This site on the small subunit of bacterial acetolactate synthase posed a mixed chemical problem. It presented a strand edge with backbone groups available for hydrogen bonding, a largely nonpolar helix face beside it, and charged and aromatic side chains around the rim.

Target sequence: MSVTNAAILKLTVKNHPGVLSHVCGLFARRAYNLEGVMVRPVRDASHLSRMWLLVNEEDRLIQLIRQTEKLADVISVEQHPMKGSAFEATQEYFI

Starting minibinder, 68 residues: QSELARRAQADMVPMSIAEFAERYPGETLRIKAGKYVIVLRPRVMRDKNGDEIFVFVVRIEPDPEANQ

Predicted starting complex, target first:
């Protein structure tokens, strides 16, 4: 597994139908590898979800982040290391 | 910048993706995205506190019909 190249993108998104397909579609059209997605509703704000993307860190990632930020239902995108993220405790679910 | 992401209205399932993952574990969702197909396999998992987590294993494949 390419752990040394792994990066986590933490998104806050609106819970509209199709938001997952829009995000995944962007990565697909750019031929950028996307290995997994974890989604949790935001507590006390059910119209929002947190979405974590498991990706490989490549030179193109910064451009992908900027494009993801421009999607209509994406409020924010943050890059996080695997260590110390909420995603760390759930990484085993992708294996 | 293409607006193809906005055209990918792949949600033909009459329920939320979370509901789909709960009712049909192991089912595969296929979404066309230009020359590619996004293959999603939803799972519902629980963290150590028992809270539900909606997890999707993702593969992006060339669309075999994409020579159109």
């Amino acid at each position: 597994m390419s752990v040394t190249n792994a990066a986590i993108l933490k998104l806050t998104v609106k819970n509209h139908p199709g938001v997952l397909s829009h995000v995944c579609g962007l990565f697909a059209r750019r031929a950028y590898n996307l290995e997994g997605v974890m989604v949790r509703p935001v507590r006390d704000a059910s119209h929002l979800s947190r979405m974590w993307l498991l990706v490989n860190e490549e030179d193109r990632l910064i451009q992908l982040i900027r494009q993801t930020e421009k999607l209509a239902d994406v409020i924010s995108v943050e890059q996080h290391p695997m260590k110390g993220s909420a995603f760390e405790a759930t990484q085993e679910y992708f294996i | 910048q293409s607006e193809l992401a906005r055209r990918a209205q792949a949600d033909m399932v009459p329920m939320s993706i979370a509901e789909f993952a709960e009712r049909y574990p192991g089912e595969t969702l296929r979404i066309k995205a230009g020359k590619y197909v996004i293959v999603l396999r939803p799972r519902v998992m629980r963290d150590k506190n028992g809270d539900e987590i909606f997890v999707f294993v993702v593969r992006i494949e060339p669309d075999p019909e994409a020579n159109q």

In the starting model, the binder's third strand paired with target Glu35, Val37 and Val39, while its second strand lay against the helix. All structures and outcomes were computed rather than measured, with each effect judged by comparing predicted interfaces. Every mutation was made in the binder and compared with the current lead, initially the starting design.

## Trial 1: Val13→Glu

The Val13→Glu variant lost predicted affinity. Valine, in the first helix, had made no steady target contact, so the contacts did not explain the loss. The variant could not be placed reliably and was dropped.

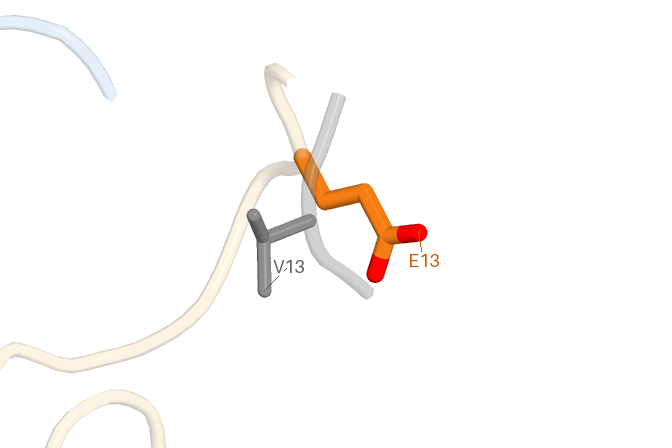
Val13→Glu laid onto the earlier pose, with the old side chain gray, the new one orange and no target residue (otherwise blue) close enough to draw. Here and below, any dashes link polar atoms that lie close in one sampled model; the discussion ignores those that don't recur across predictions.

## Trial 2: Leu4→Tyr

For Leu4→Tyr, predicted binding showed no clear direction. Neither side chain engaged the target consistently from this first-helix position, which probably left the ring nothing to contribute. Leucine stayed.

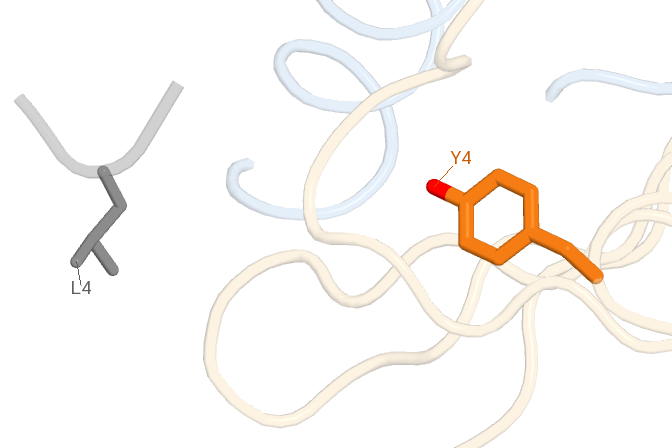
Leu4→Tyr, with the old binder laid onto the new pose and no target residue near enough to draw.

## Trial 3: Arg59→Lys

When Arg59→Lys was applied, modelled binding stayed flat. The swap preserved a positive charge on the third strand, where neither residue had a steady target partner. Arginine was retained.

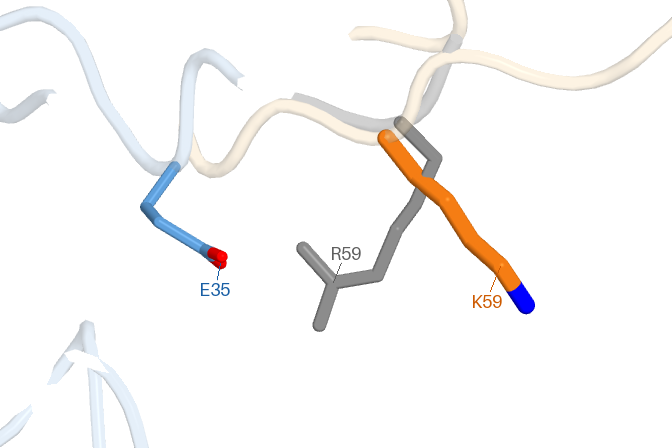
Arg59→Lys beside target Glu35.

## Trial 4: Val58→Met

The Val58→Met variant lost computed affinity and was set aside. This third-strand valine had rested against target Leu34 and Gly36 and shared a backbone hydrogen bond with Glu35. Methionine yielded no dependable pose, suggesting that a compact, strand-favoring side chain fitted better than a long, flexible one.

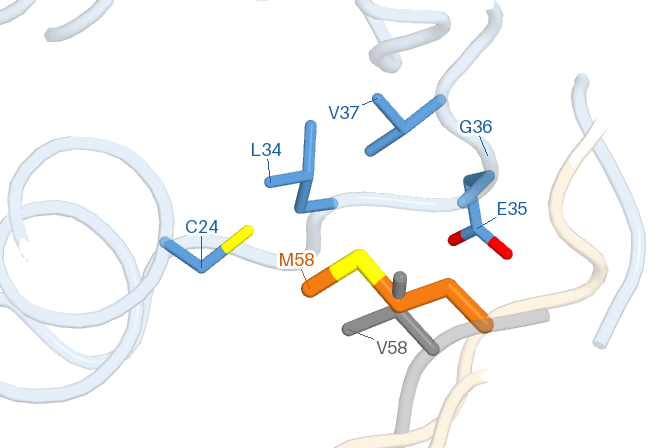
Val58→Met with target Cys24, Leu34, Glu35, Gly36 and Val37.

## Trial 5: Val55→Phe

For Val55→Phe, predicted binding was about level. Valine had touched target Phe94 from the third strand, and the ring also reached Met38, Phe87, Thr90 and Tyr93. The pose shifted: binder Arg59 gained a salt bridge to target Glu35, but binder Asp47 and Ile53 lost target Arg40, and binder Ile38 lost target Ala28. Gains and losses may have cancelled, and valine stayed.

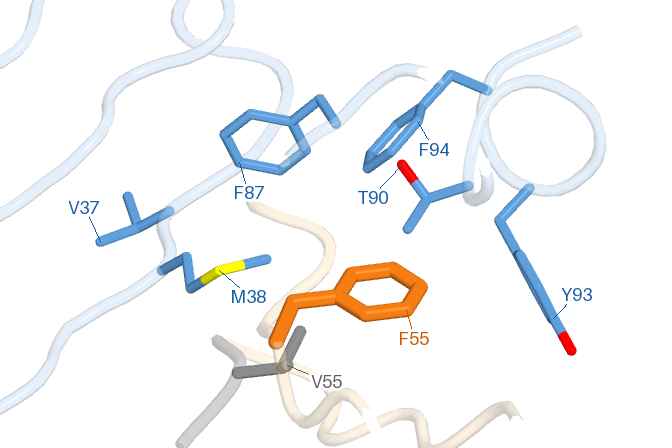
Val55→Phe among target Val37, Met38, Phe87, Thr90, Tyr93 and Phe94.

## Trial 6: Phe54→Tyr

When Phe54→Tyr was applied, predicted binding went up. Both third-strand residues made a backbone hydrogen bond with target Val39 and lay against Val39 and Pro41. Elsewhere, binder Ile17 picked up target Val19. The hydroxyl had no evident partner, so the benefit may have been indirect. This variant became the current lead.

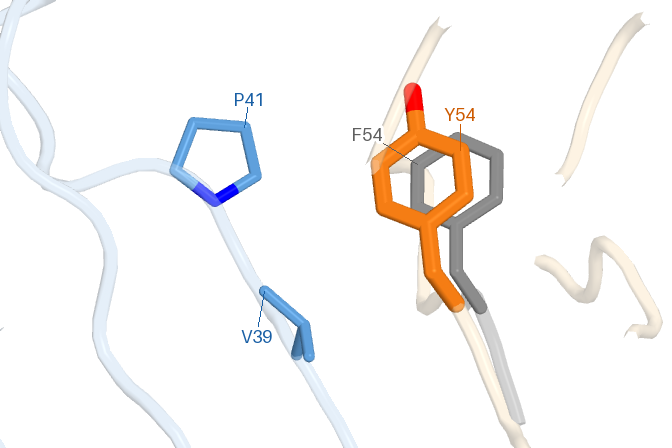
Phe54→Tyr beside target Val39 and Pro41.

## Trial 7: Met15→Ser and Phe56→Arg

The variant with Met15→Ser and Phe56→Arg lost much of its predicted affinity and had no reliable placement. Loop residue Met15 had only grazed target Pro17 and Gly18. Phe56, on the third strand, had covered target Leu20, Val37 and Val39 and paired with the Val37 backbone. Forcing a charge into that nonpolar patch was the likelier cause, although the mutations were not separated. Neither was kept.

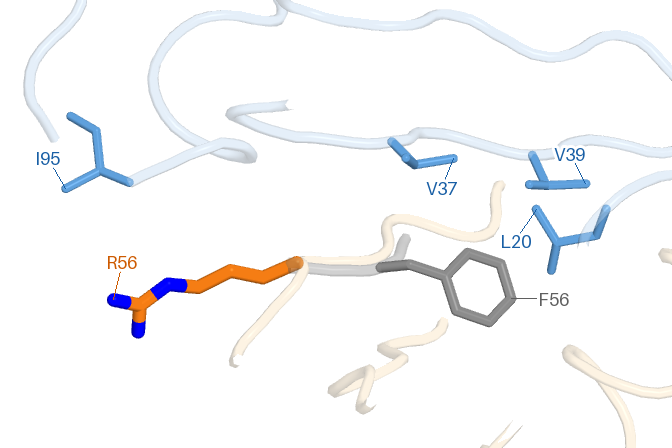
Phe56→Arg with target Leu20, Val37, Val39 and Ile95.

## Trial 8: Glu27→Lys and Val55→Ala

For Glu27→Lys with Val55→Ala, computed binding hardly moved. Loop position 27 had no steady target contact with either charge. Alanine merely brushed target Val37, Met38 and Phe94, where valine had packed against Phe94. Together with trial 5, this suggested that position 55 tolerated a range of sizes. The current lead was unchanged.

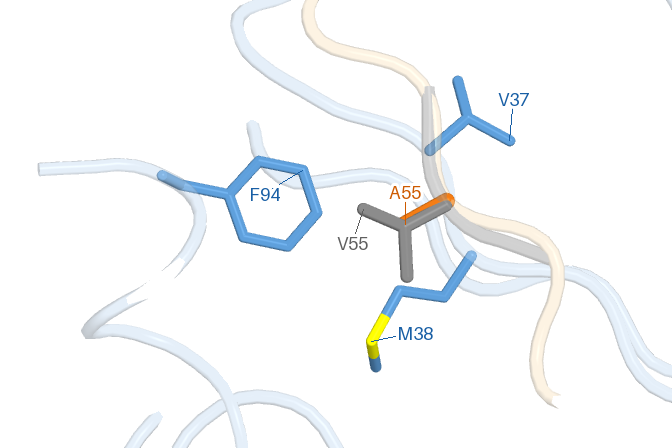
Val55→Ala near target Val37, Met38 and Phe94.

## Trial 9: Val13→Glu and Val57→Asp

When Val13→Glu and Val57→Asp were applied together, predicted binding rose sharply, and both entered the current lead. By this stage, binder Val13 had backbone hydrogen bonds to target Gly18 and Ser21. Glutamate kept the first and bonded to target His22. On the third strand, Val57 had skimmed target Glu35 and Tyr93, whereas aspartate hydrogen-bonded to the Ile95 backbone. Binder Met12 also settled onto target Leu20, Ser21 and Cys24.

Val13→Glu alone had hurt the starting design, so its effect may have depended on Asp57 or Tyr54, or Asp57 may have outweighed it.

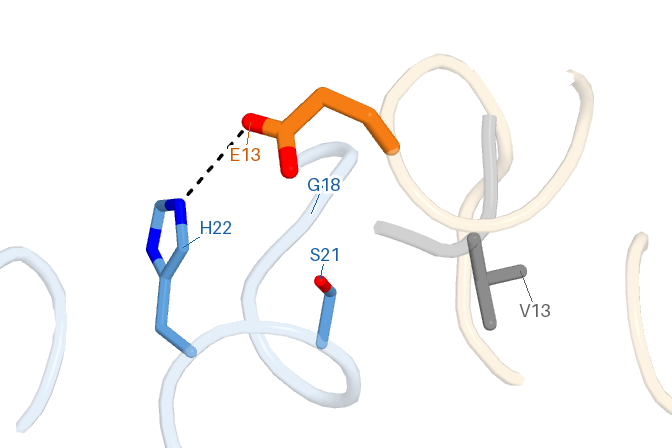
Val13→Glu with target Gly18, Ser21 and His22.

## Trial 10: Ile38→Val

The Ile38→Val variant suffered a large loss of predicted affinity. From the second strand, isoleucine had spanned target Cys24 and Ala28, while valine reached only Cys24. Binder Met15 also lost a backbone hydrogen bond with target Gly18. The extra carbon appeared necessary to bridge successive helix turns, and isoleucine stayed.

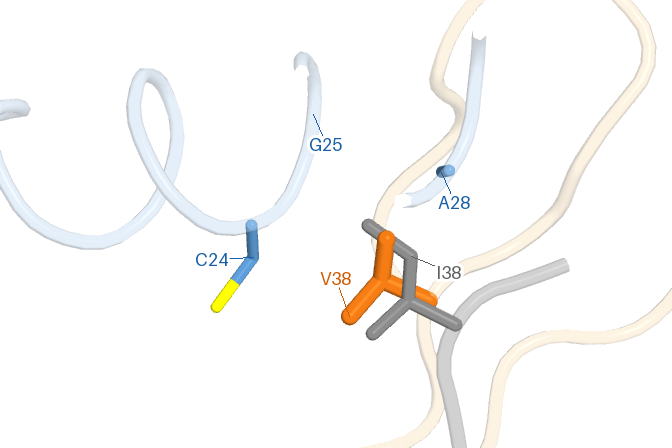
Ile38→Val against target Cys24, Gly25 and Ala28.

## Trial 11: Arg43→Lys

For binder Arg43→Lys, the predicted direction of binding was steeply downward. The second-strand arginine had hydrogen-bonded to the target Tyr93 backbone and leaned on Ile95, but lysine only grazed that segment. Binder Met12 lost target Cys24, and binder Glu13 lost target His22. Arginine was retained, its broad guanidinium group apparently offering more than charge alone.

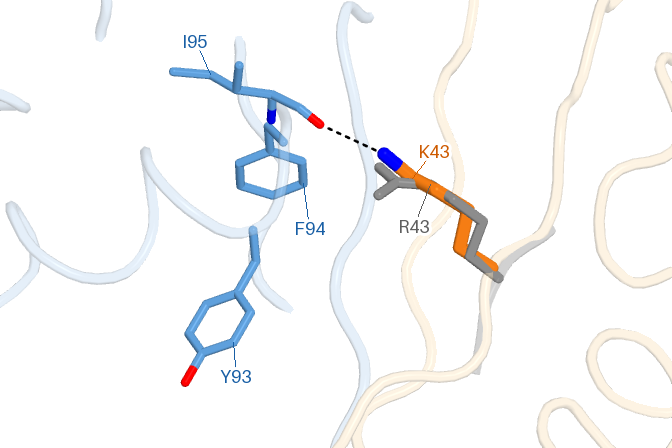
Binder Arg43→Lys with target Tyr93, Phe94 and Ile95.

## Trial 12: Ile17→Leu and Met45→Tyr

When Ile17→Leu and Met45→Tyr were applied, modelled binding fell sharply, and no trustworthy pose emerged. Ile17, in the second helix, had fitted against target Val19, Leu20 and Val39, and Met45, on the second strand, against target Tyr93. Altered branching, a bulkier ring or both could have spoiled the fit. The pair was discarded.

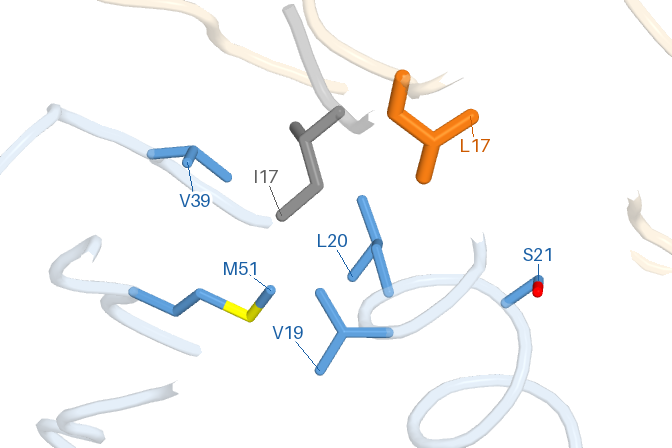
Ile17→Leu among target Val19, Leu20, Ser21, Val39 and Met51.

## Trial 13: Met12→Val

The Met12→Val variant lost a great deal of computed affinity. Methionine had stretched from the first helix across target Leu20, Ser21 and Cys24, while valine met Gly18 and Ser21. Binder Phe20 gained target Leu20, but binder Glu13 and Met15 lost their hydrogen bonds to target His22 and Gly18, and binder Tyr36 left target Ala31. Valine probably lacked the reach, and methionine stayed.

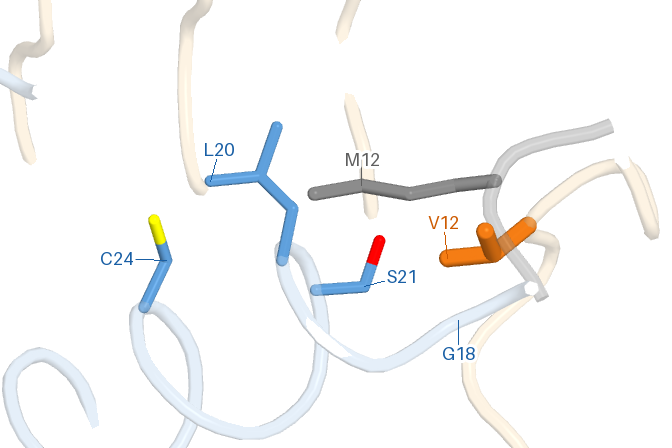
Met12→Val with target Gly18, Leu20, Ser21 and Cys24.

## Trial 14: Asp57→Thr

For Asp57→Thr, predicted binding moved far downward. Threonine gave up the bond to the target Ile95 backbone and only brushed Glu35 and Phe94. Binder Met12 and Glu13 gained contacts with target Gly18, but Met12 left target Leu20, Ser21 and Cys24. Aspartate, which was kept, seemed to help seat the binder well beyond its own contact.

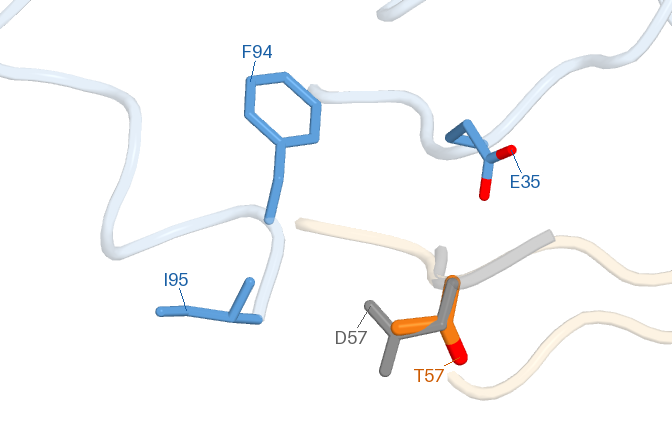
Asp57→Thr near target Glu35, Phe94 and Ile95.

## Trial 15: Pro14→Ser

When Pro14→Ser was applied, predicted binding went up, and serine joined the current lead. Both first-helix residues made only glancing contact with target Pro17. Binder Phe20 gained target Leu20, while binder Met15 lost its backbone bond to target Gly18, and binder Tyr54 and Val55 lost packing against target Val39 and Phe94, respectively. These contacts did not readily explain the gain, though removing proline may have relaxed the helix.

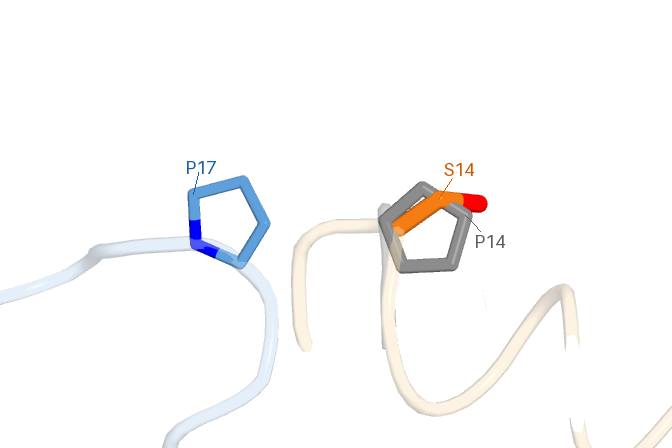
Pro14→Ser beside target Pro17.

## Trial 16: Tyr54→Phe and Arg59→Pro

The variant with Tyr54→Phe and Arg59→Pro lost predicted affinity heavily and was dropped. Phenylalanine kept the backbone bond with target Val39 and added packing against Pro41. Proline lost arginine's faint contact with target Leu34 and, lacking an amide hydrogen, may have distorted the third strand. However, phenylalanine had already trailed tyrosine in trial 6, so both could have contributed.

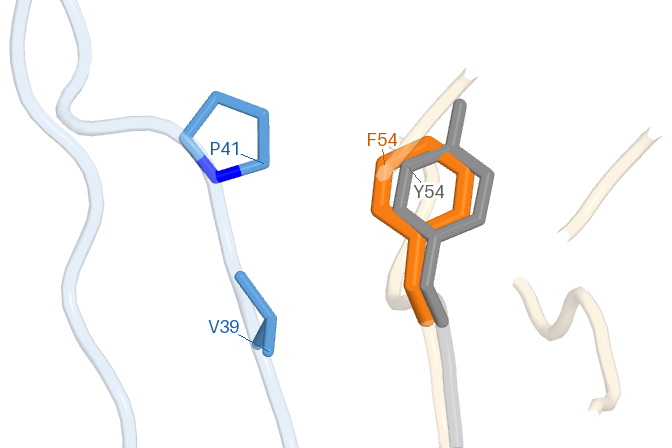
Tyr54→Phe with target Val39 and Pro41.

## The best design and the target's preferences

The best design carried Val13→Glu, Pro14→Ser, Phe54→Tyr and Val57→Asp. Its interface was modelled with confidence, and its predicted binding was far better than that of the start.

Final sequence: QSELARRAQADMESMSIAEFAERYPGETLRIKAGKYVIVLRPRVMRDKNGDEIYVFDVRIEPDPEANQ

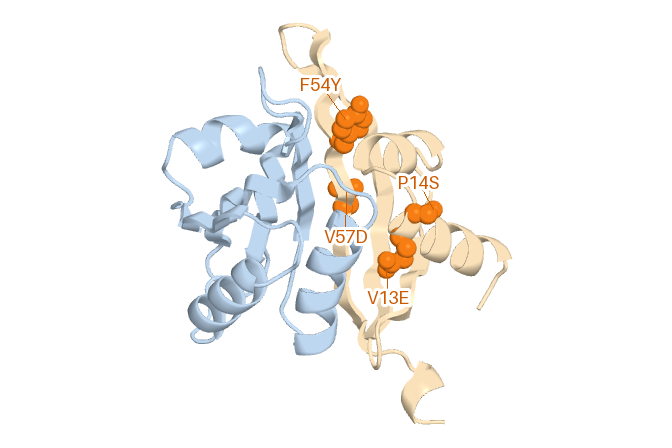
The whole final complex, with the target pale blue, the binder pale orange and side chains that differ from the start as orange spheres.

The predictions favored a binder strand paired with the target's edge through Tyr54, Phe56 and Val58, with tyrosine at 54, a nonpolar ring at 56 and a compact side chain at 58. Over the target helix they favored nonpolar reach from binder Met12 and Ile38, alongside Ile17. Binder Arg43 and Asp57 were strongly preferred near the target's C-terminal residues, although the Asp57 hydrogen bond was not evident in the final model. Serine was preferred to proline at 14, next to Glu13, which finally bonded to target Gly18 and Ser21.

Binder positions 4, 27 and 55 tolerated the changes tried. The predictions disfavored shortening 12 or 38, lengthening 58, and placing lysine at 43 or threonine at 57. Paired mutations also argued, less certainly, against reshaping 17 and 45, putting a charge at 56, or introducing proline into the pairing strand.